Target, UPF0122 protein HEPPS_02230 from Candidatus Hepatoplasma crinochetorum: MNIKKINKLSKLTKYFDLYKLLLTEKQQQLFELYYFKDYSLTEIASFHNVSRTSVYDILKTAERNLVDLENKLKLNEINEELIKLIDKIEDKKLRDDFFNLLKKY

Starting nanobody binder, numbered sequentially along the chain: QVQLVESGGGLVQPGGSLRLSCVDSRSISDYRFSNWYRQAPGKERELVAALLSDGSTAYADSVKGRFTISRDNAKNTVYLQMRDLKPEDTAVYYCNLQKRGEFWLNPWGQGTQVTVSS

Modelled complex:
């Protein structure tokens, strides 16, 4: 269990939750199996009747796409900044209104 | 409503112990990652401990063997037990609890200060 791997997992899964619908269906499926269901590349390859190398390449492309999407769209960065500003609001009702608005989307 | 509250920090002598707590009022148990970070003055925030939903843990090399992360689902609380504290552990400690599907509601709290000094 490597802390650097956990950092990568935490980042990529957060980006996936934000951007998964902008990935191909295959990328979404393989990402889910590998990062959320903890299947090996070999197991995923068997499920889909493809090579282990093909699964690896699809996952690496998905990872790159997620990082590129955040670099361009900044949704994670924007969310973190919005929460900081909302936390500074003294009026509890207004603060709750902003959190509820974020919750809708 | 959506609030992470870290607590348990303080001033402690080298070799001492502290237990940090992190409470999230909105959730019960479905966190995929329960992470503790720290940030010392002039340094980047670093991940020091992680607890995954399957119970596995990971620690930064600098704290391995001294820190223990755990979770009490009944209290919706994540703990960081720190032992044999060193001046190098002085930092603001933050928790970050990542639940799948709530990407807009994953805030950072204010953190809790840990100071290790004689």
């Amino acid at each position: 269990m490597n802390i650097k791997k956990i950092n990568k997992l935490s980042k990529l899964t957060k980006y996936f939750d934000l951007y998964k619908l902008l990935l191909t269906e295959k990328q979404q499926q393989l990402f889910e199996l590998y990062y959320f269901k903890d299947y090996s590349l070999t197991e995923i390859a068997s499920f889909h009747n493809v090579s282990r190398t093909s699964v690896y390449d699809i996952l690496k492309t998905a990872e790159r796409n997620l990082v590129d999407l955040e670099n361009k769209l900044k949704l994670n960065e924007i969310n973190e900044e919005l929460i900081k500003l909302i936390d500074k609001i003294e009026d509890k009702k207004l603060r709750d209104d902003f959190f509820n608005l974020l919750k809708k989307y | 409503q959506v609030q992470l509250v870290e607590s348990g920090g303080g001033l402690v002598q080298p070799g001492g112990s502290l237990r940090l707590s992190c409470v999230d009022s909105r959730s019960i148990s479905d966190y995929r990652f329960s992470n503790w970070y720290r940030q010392a003055p002039g340094k980047e925030r670093e991940l020091v401990a992680a607890l995954l939903s399957d119970g596995s843990t990971a620690y930064a090399d600098s704290v391995k063997g001294r820190f223990t992360i755990s979770r009490d689902n009944a209290k919706n609380t994540v703990y960081l037990q720190m032992r044999d504290l060193k001046p190098e552990d002085t930092a603001v400690y933050y928790c970050n609890l990542q639940k799948r599907g709530e990407f807009w509601l994953n805030p950072w709290g204010q953190g809790t200060q840990v100071t290790v000094s004689s």

All structures and binding effects here are model predictions, and experiments might show otherwise.

## Candidate 1

Versus the starting design, a binder with R32G in CDR1 and T57S in CDR2 is predicted to bind worse. Binder R32 lies against target F36 and hydrogen-bonds to the target Y35 backbone, while T57 only grazes target M1. The variant cannot be placed reliably, but losing the side chain at 32 is a plausible cost.

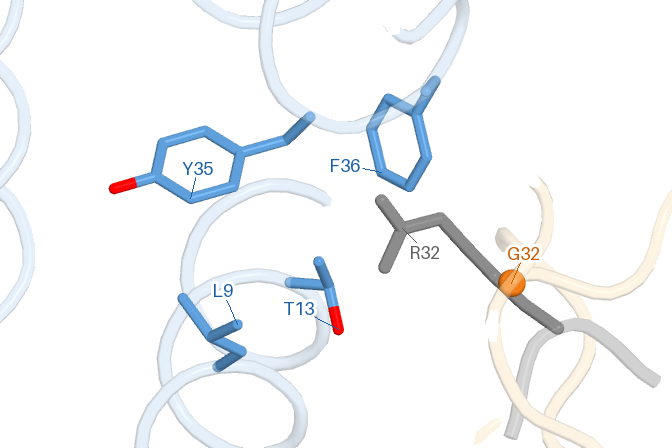
R32G near target Y35 and F36, with the old side chain gray, the new residue orange and target residues blue. In every panel, a dashed line is a polar contact in that particular model; the description keeps to bonds found in a majority of the models.

## Candidate 2

F33L in CDR1 with D54S in CDR2 seems to matter little for predicted binding, and the starting design stays. Leucine keeps the ring's contacts with target L9 and S10 but misses I6. New polar contacts with target D17 and D38 may offset this and other losses.

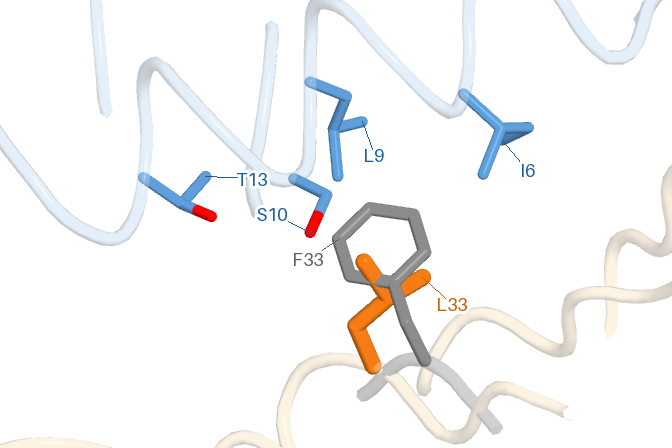
F33L beside target I6, L9, S10 and T13.

## Candidate 3

The variant with L52M in CDR2 and W104I in CDR3 is modelled as binding less tightly than the starting design. Binder L52 touches target I6, and W104 rests among target L75, N79, L102 and Y105. Either contact may suffer, but no dependable structure shows which.

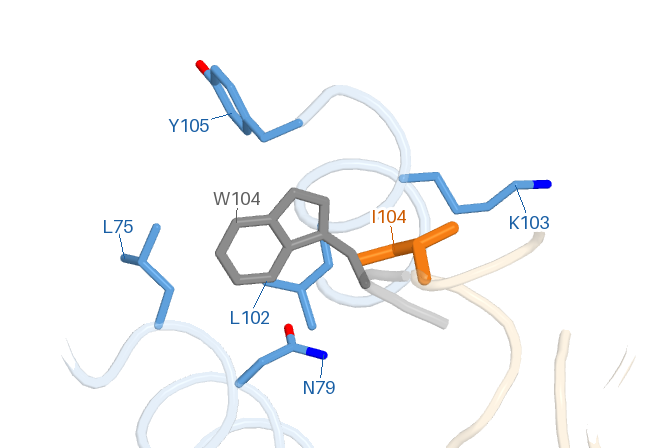
W104I among target L75, N79, L102 and Y105.

## Candidate 4

Versus the starting design, A58I in CDR2 with R100S in CDR3 is expected to bind worse. Binder A58 sits against target I3, and R100 forms salt bridges with target D17 and E32. The new arrangement is uncertain, though serine cannot pair charges and isoleucine may crowd the target helix.

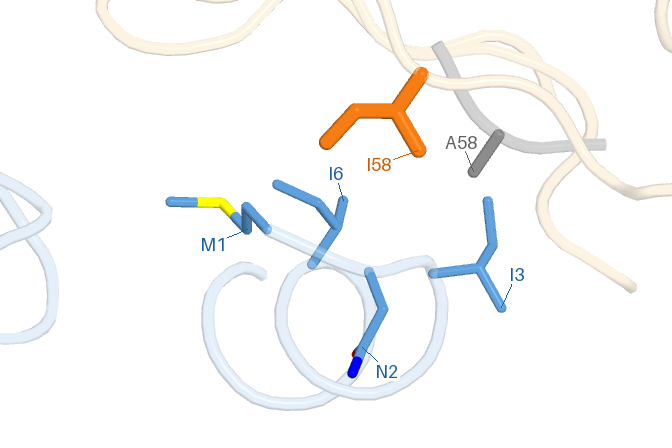
A58I near target M1, I3 and I6.

## Candidate 5

Q98S with L105V, both in CDR3, seems to hurt predicted binding. Binder Q98 hydrogen-bonds to target S10 and T13, and L105 meets target F99 and K103. Both replacements are shorter and may not reach, although the model cannot position them with confidence.

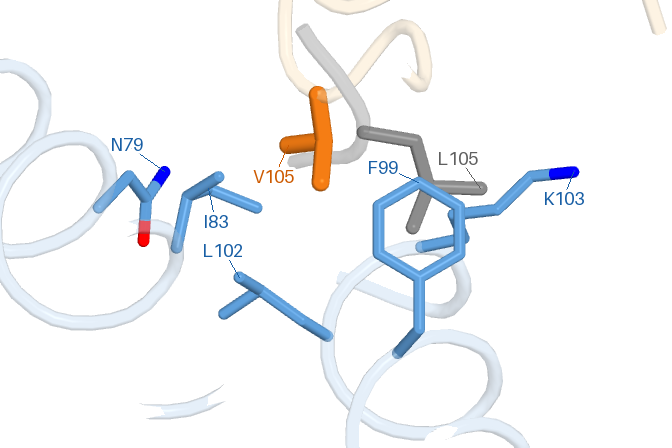
L105V near target F99, L102 and K103.

## Candidate 6

The complex with the R32L and W104G variant is predicted to be tighter than the starting complex, and both substitutions are carried forward. Leucine keeps the contact with target F36, suiting its nonpolar ring, without arginine's hydrogen bond. Glycine gives up tryptophan's packing, but neighboring binder L105 now reaches target N79 and L102. CDR3 may settle better without the bulky ring, even though binder R100 loses its salt bridge to target D17.

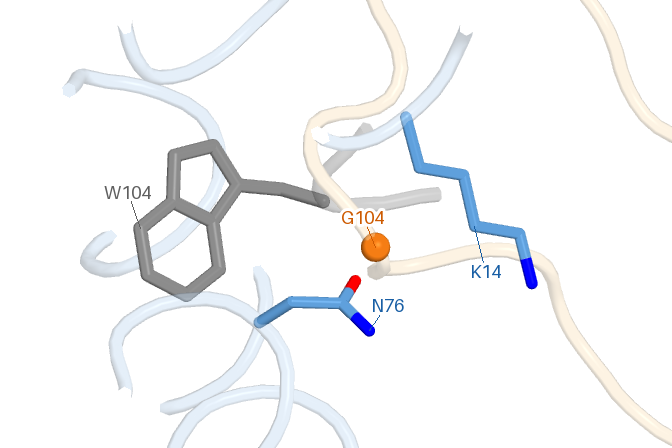
W104G near target K14 and N76, with the old binder laid onto the new pose.

## Candidate 7

Versus the best design so far, A58G with F103P in CDR3 is predicted to bind about equally well, and the pair is not retained. Proline preserves the contacts with target D17 and L18 and the backbone hydrogen bond to target N79, so an aromatic ring appears dispensable. Packing against target I6 diminishes, while binder E102 gains a salt bridge to target K103.

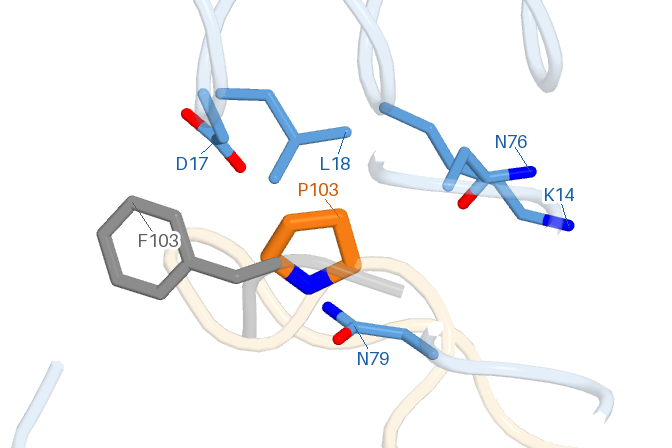
F103P beside target K14, D17, L18 and N79.

## Candidate 8

G101P with G104N, both in CDR3, seems to hurt predicted binding severely. The backbone of binder G101 hydrogen-bonds to target D17, while G104 only skims the surface. No reliable complex emerges. Proline lacks a backbone NH, and replacing both glycines may restrict the loop's shape.

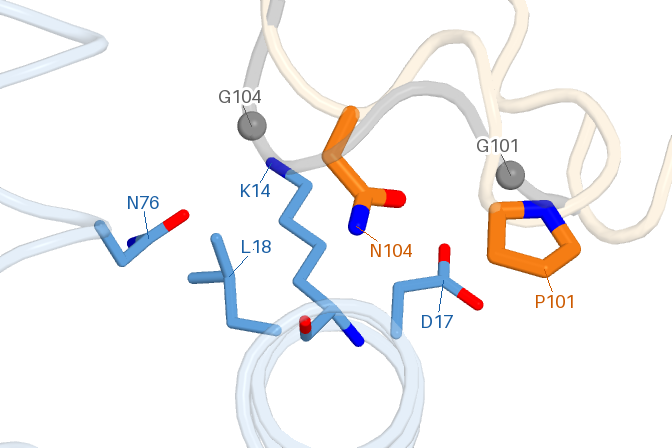
G101P and G104N near target K14, D17, L18 and N76, with the variant laid onto the earlier pose.

## Candidate 9

The variant with A50M in CDR2 and F103R is modelled as binding less tightly than the best design so far. Binder A50 touches target I6, and F103 covers target D17 and L18. The variant's placement is unresolved; methionine may be too large, or arginine too polar beside target L18.

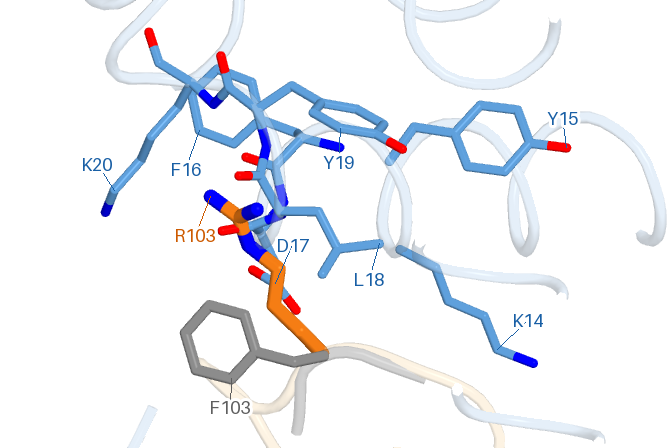
F103R near target K14, D17, L18 and K20, with the variant laid onto the earlier pose.

## Candidate 10

Versus the best design so far, F33H with L105K is expected to bind far worse. Binder F33 lies against target I6, L9 and S10, and L105 against target N79, I83, L102 and K103. Polar replacements probably suit these largely nonpolar patches poorly, though no trustworthy structure confirms this.

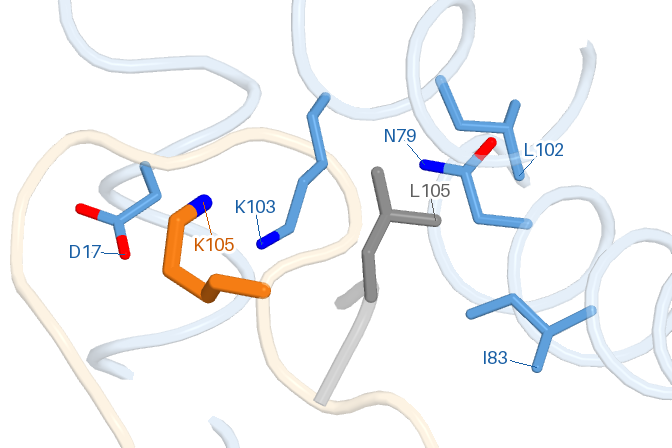
L105K near target N79, I83, L102 and K103.

## Candidate 11

D54N with A58G seems to help predicted binding, and both are carried forward. Asparagine removes a negative charge near target D38. Glycine loosens contact with target I6, while binder T57 gains a backbone hydrogen bond with target M1 and binder R100 regains its salt bridge to target D17. Since A58G brings no net gain alongside F103P, relief of charge repulsion is a plausible but unisolated cause.

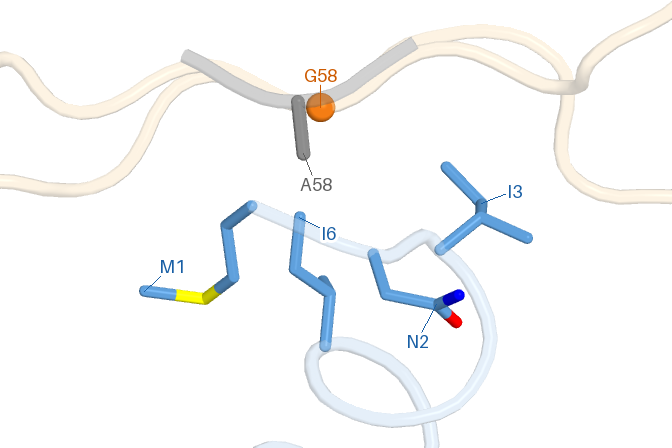
A58G near target M1, I3 and I6.

## Candidate 12

With S53H in CDR2 and K99R in CDR3, the nanobody is predicted to bind more tightly than the best design so far, and both are kept. Where serine hardly reaches target D38, histidine lies against it and forms a hydrogen bond. Binder position 99 only brushes target D17 before and after, making histidine the likelier contributor.

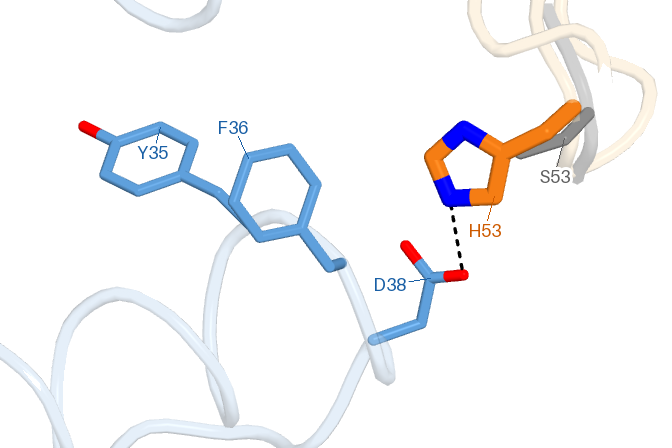
S53H beside target Y35, F36 and D38.

## Candidate 13

Versus the best design so far, L52Y with R100M is computed to bind worse. Methionine touches target F16, D17 and F36 but forfeits the salt bridges to target D17 and E32. Tyrosine trades target M1 and I6 for L9 and the Y35 backbone, and binder H53 loses its hydrogen bond to target D38. The new contacts apparently do not repay these losses.

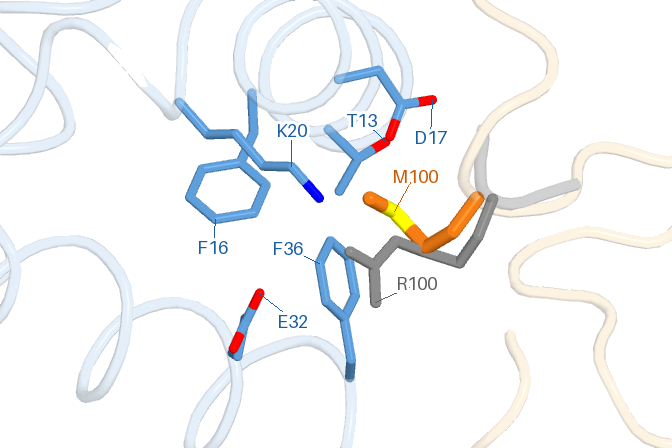
R100M among target F16, D17, E32 and F36.

## Candidate 14

G58M with F103W seems to hurt predicted binding greatly. Binder G58 lies just at the edge of target M1, I3 and I6, and F103 already fits against target D17 and L18. Both replacements add bulk, so crowding is possible, but the model finds no convincing arrangement.

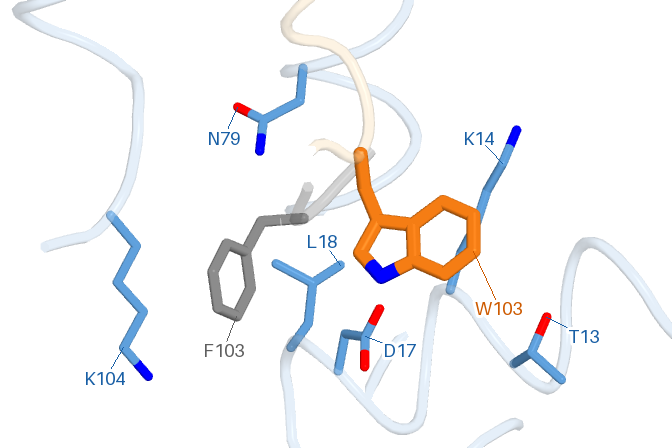
F103W near target D17, L18 and N79, with the variant laid onto the earlier pose.

## Candidate 15

The L52P and R100G variant is expected to bind less tightly than the best design so far. Proline keeps contact with target I6 but loses M1. Glycine gives up the salt bridges to target D17 and E32 and most contact with target F36, again suggesting that arginine matters here.

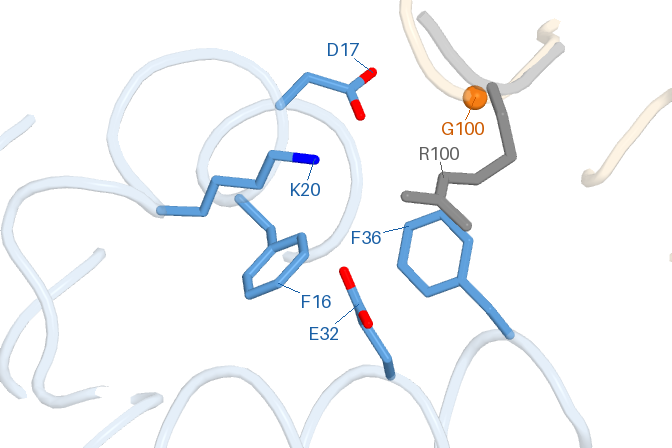
R100G near target D17, E32 and F36.

## Candidate 16

Versus the best design so far, Q98G with R99Y is predicted to bind far worse. Binder Q98 hydrogen-bonds to target S10 and T13 and leans on target K14, whereas R99 has little contact. The variant's geometry is uncertain, but losing glutamine's hydrogen bonds is the more evident explanation.

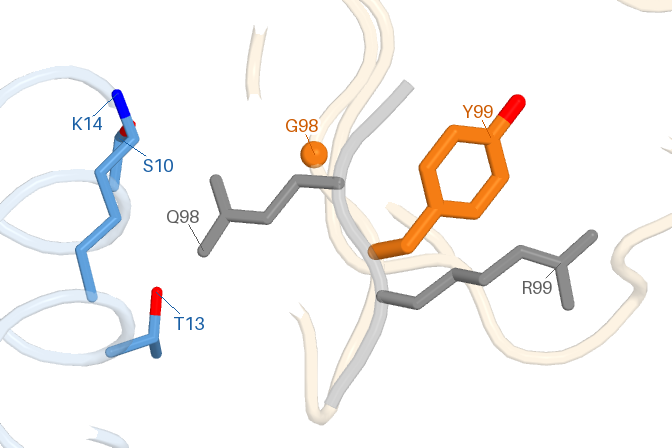
Q98G and R99Y near target S10, T13 and K14.

## Candidate 17

G104K with L105I seems to hurt predicted binding sharply. Lysine, like glycine, makes only glancing contact. Isoleucine keeps target I83 but loses N79, L102 and K103, and binder F103 loses its backbone hydrogen bond to target N79. This stretch of CDR3 appears to be displaced.

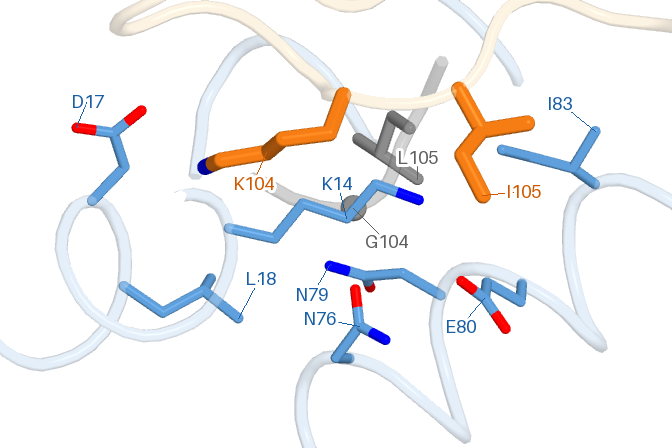
G104K and L105I near target D17, L18, N79 and I83.

## Candidate 18

The H53S and G104W variant, which restores two starting residues, is modelled as binding less tightly than the best design so far. Serine loses the hydrogen bond to target D38. Tryptophan gains packing with target N79 and L102, but binder L105 loses target I83 and L102, suggesting that the two neighbors compete for space.

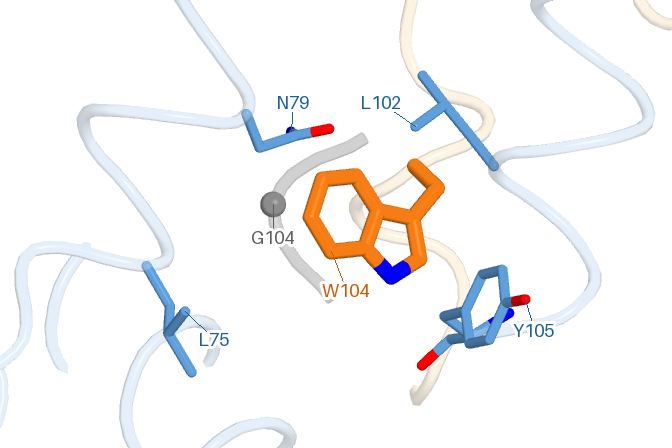
G104W near target L75, N79, L102 and Y105, with the old binder laid onto the new pose.

## Candidate 19

Versus the best design so far, Y31A with S34M, both in CDR1, is predicted to bind better, and both are kept. Neither position has a lasting target contact before or after. Binder R100 gains packing against target D17, but the contacts do not clearly explain the improvement.

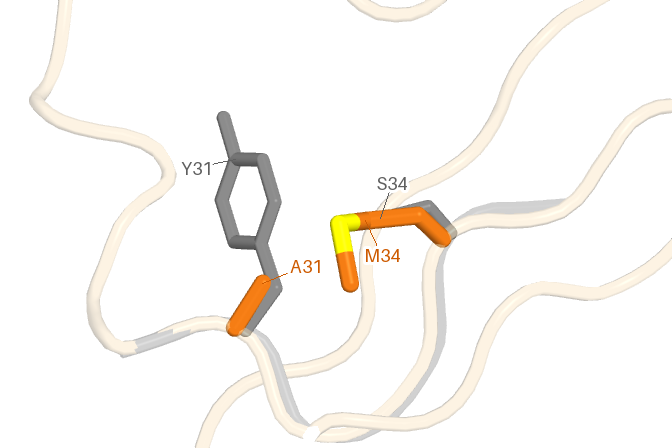
Y31A and S34M, with no target residue close enough to be drawn.

## What the predictions favor

The best design overall is candidate 19, which carries Y31A, R32L, S34M, S53H, D54N, A58G, K99R and W104G. It is predicted to bind far better than the start, with moderate confidence in the modelled interface.

Final sequence: QVQLVESGGGLVQPGGSLRLSCVDSRSISDALFMNWYRQAPGKERELVAALLHNGSTGYADSVKGRFTISRDNAKNTVYLQMRDLKPEDTAVYYCNLQRRGEFGLNPWGQGTQVTVSS

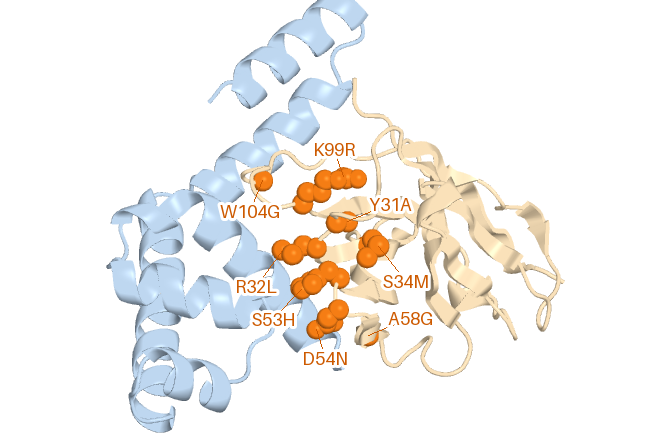
The final complex, with the target pale blue, the binder pale orange and side chains that differ from the start as orange spheres.

Because every candidate pairs two substitutions, preferences at single positions are inferences. In the binder's CDR3, the predictions favor glutamine at 98 to hydrogen-bond with target S10 and T13, and arginine at 100 to pair with target D17 and E32. They also favor glycine at 101 and 104, a nonpolar residue such as phenylalanine or proline at 103 against target L18, and leucine at 105 against target I83 and L102.

Elsewhere, they favor nonpolar binder side chains: L32 on target F36, and F33, L47, A50 and L52 across the patch formed by target M1, I3, I6 and L9. Near target D38, they favor a hydrogen-bonding histidine at binder 53 and a neutral residue at 54. The predictions argue against bulk at binder 50, 58 or 104, charge at 103 or 105, and shortening the side chains at 98 and 100.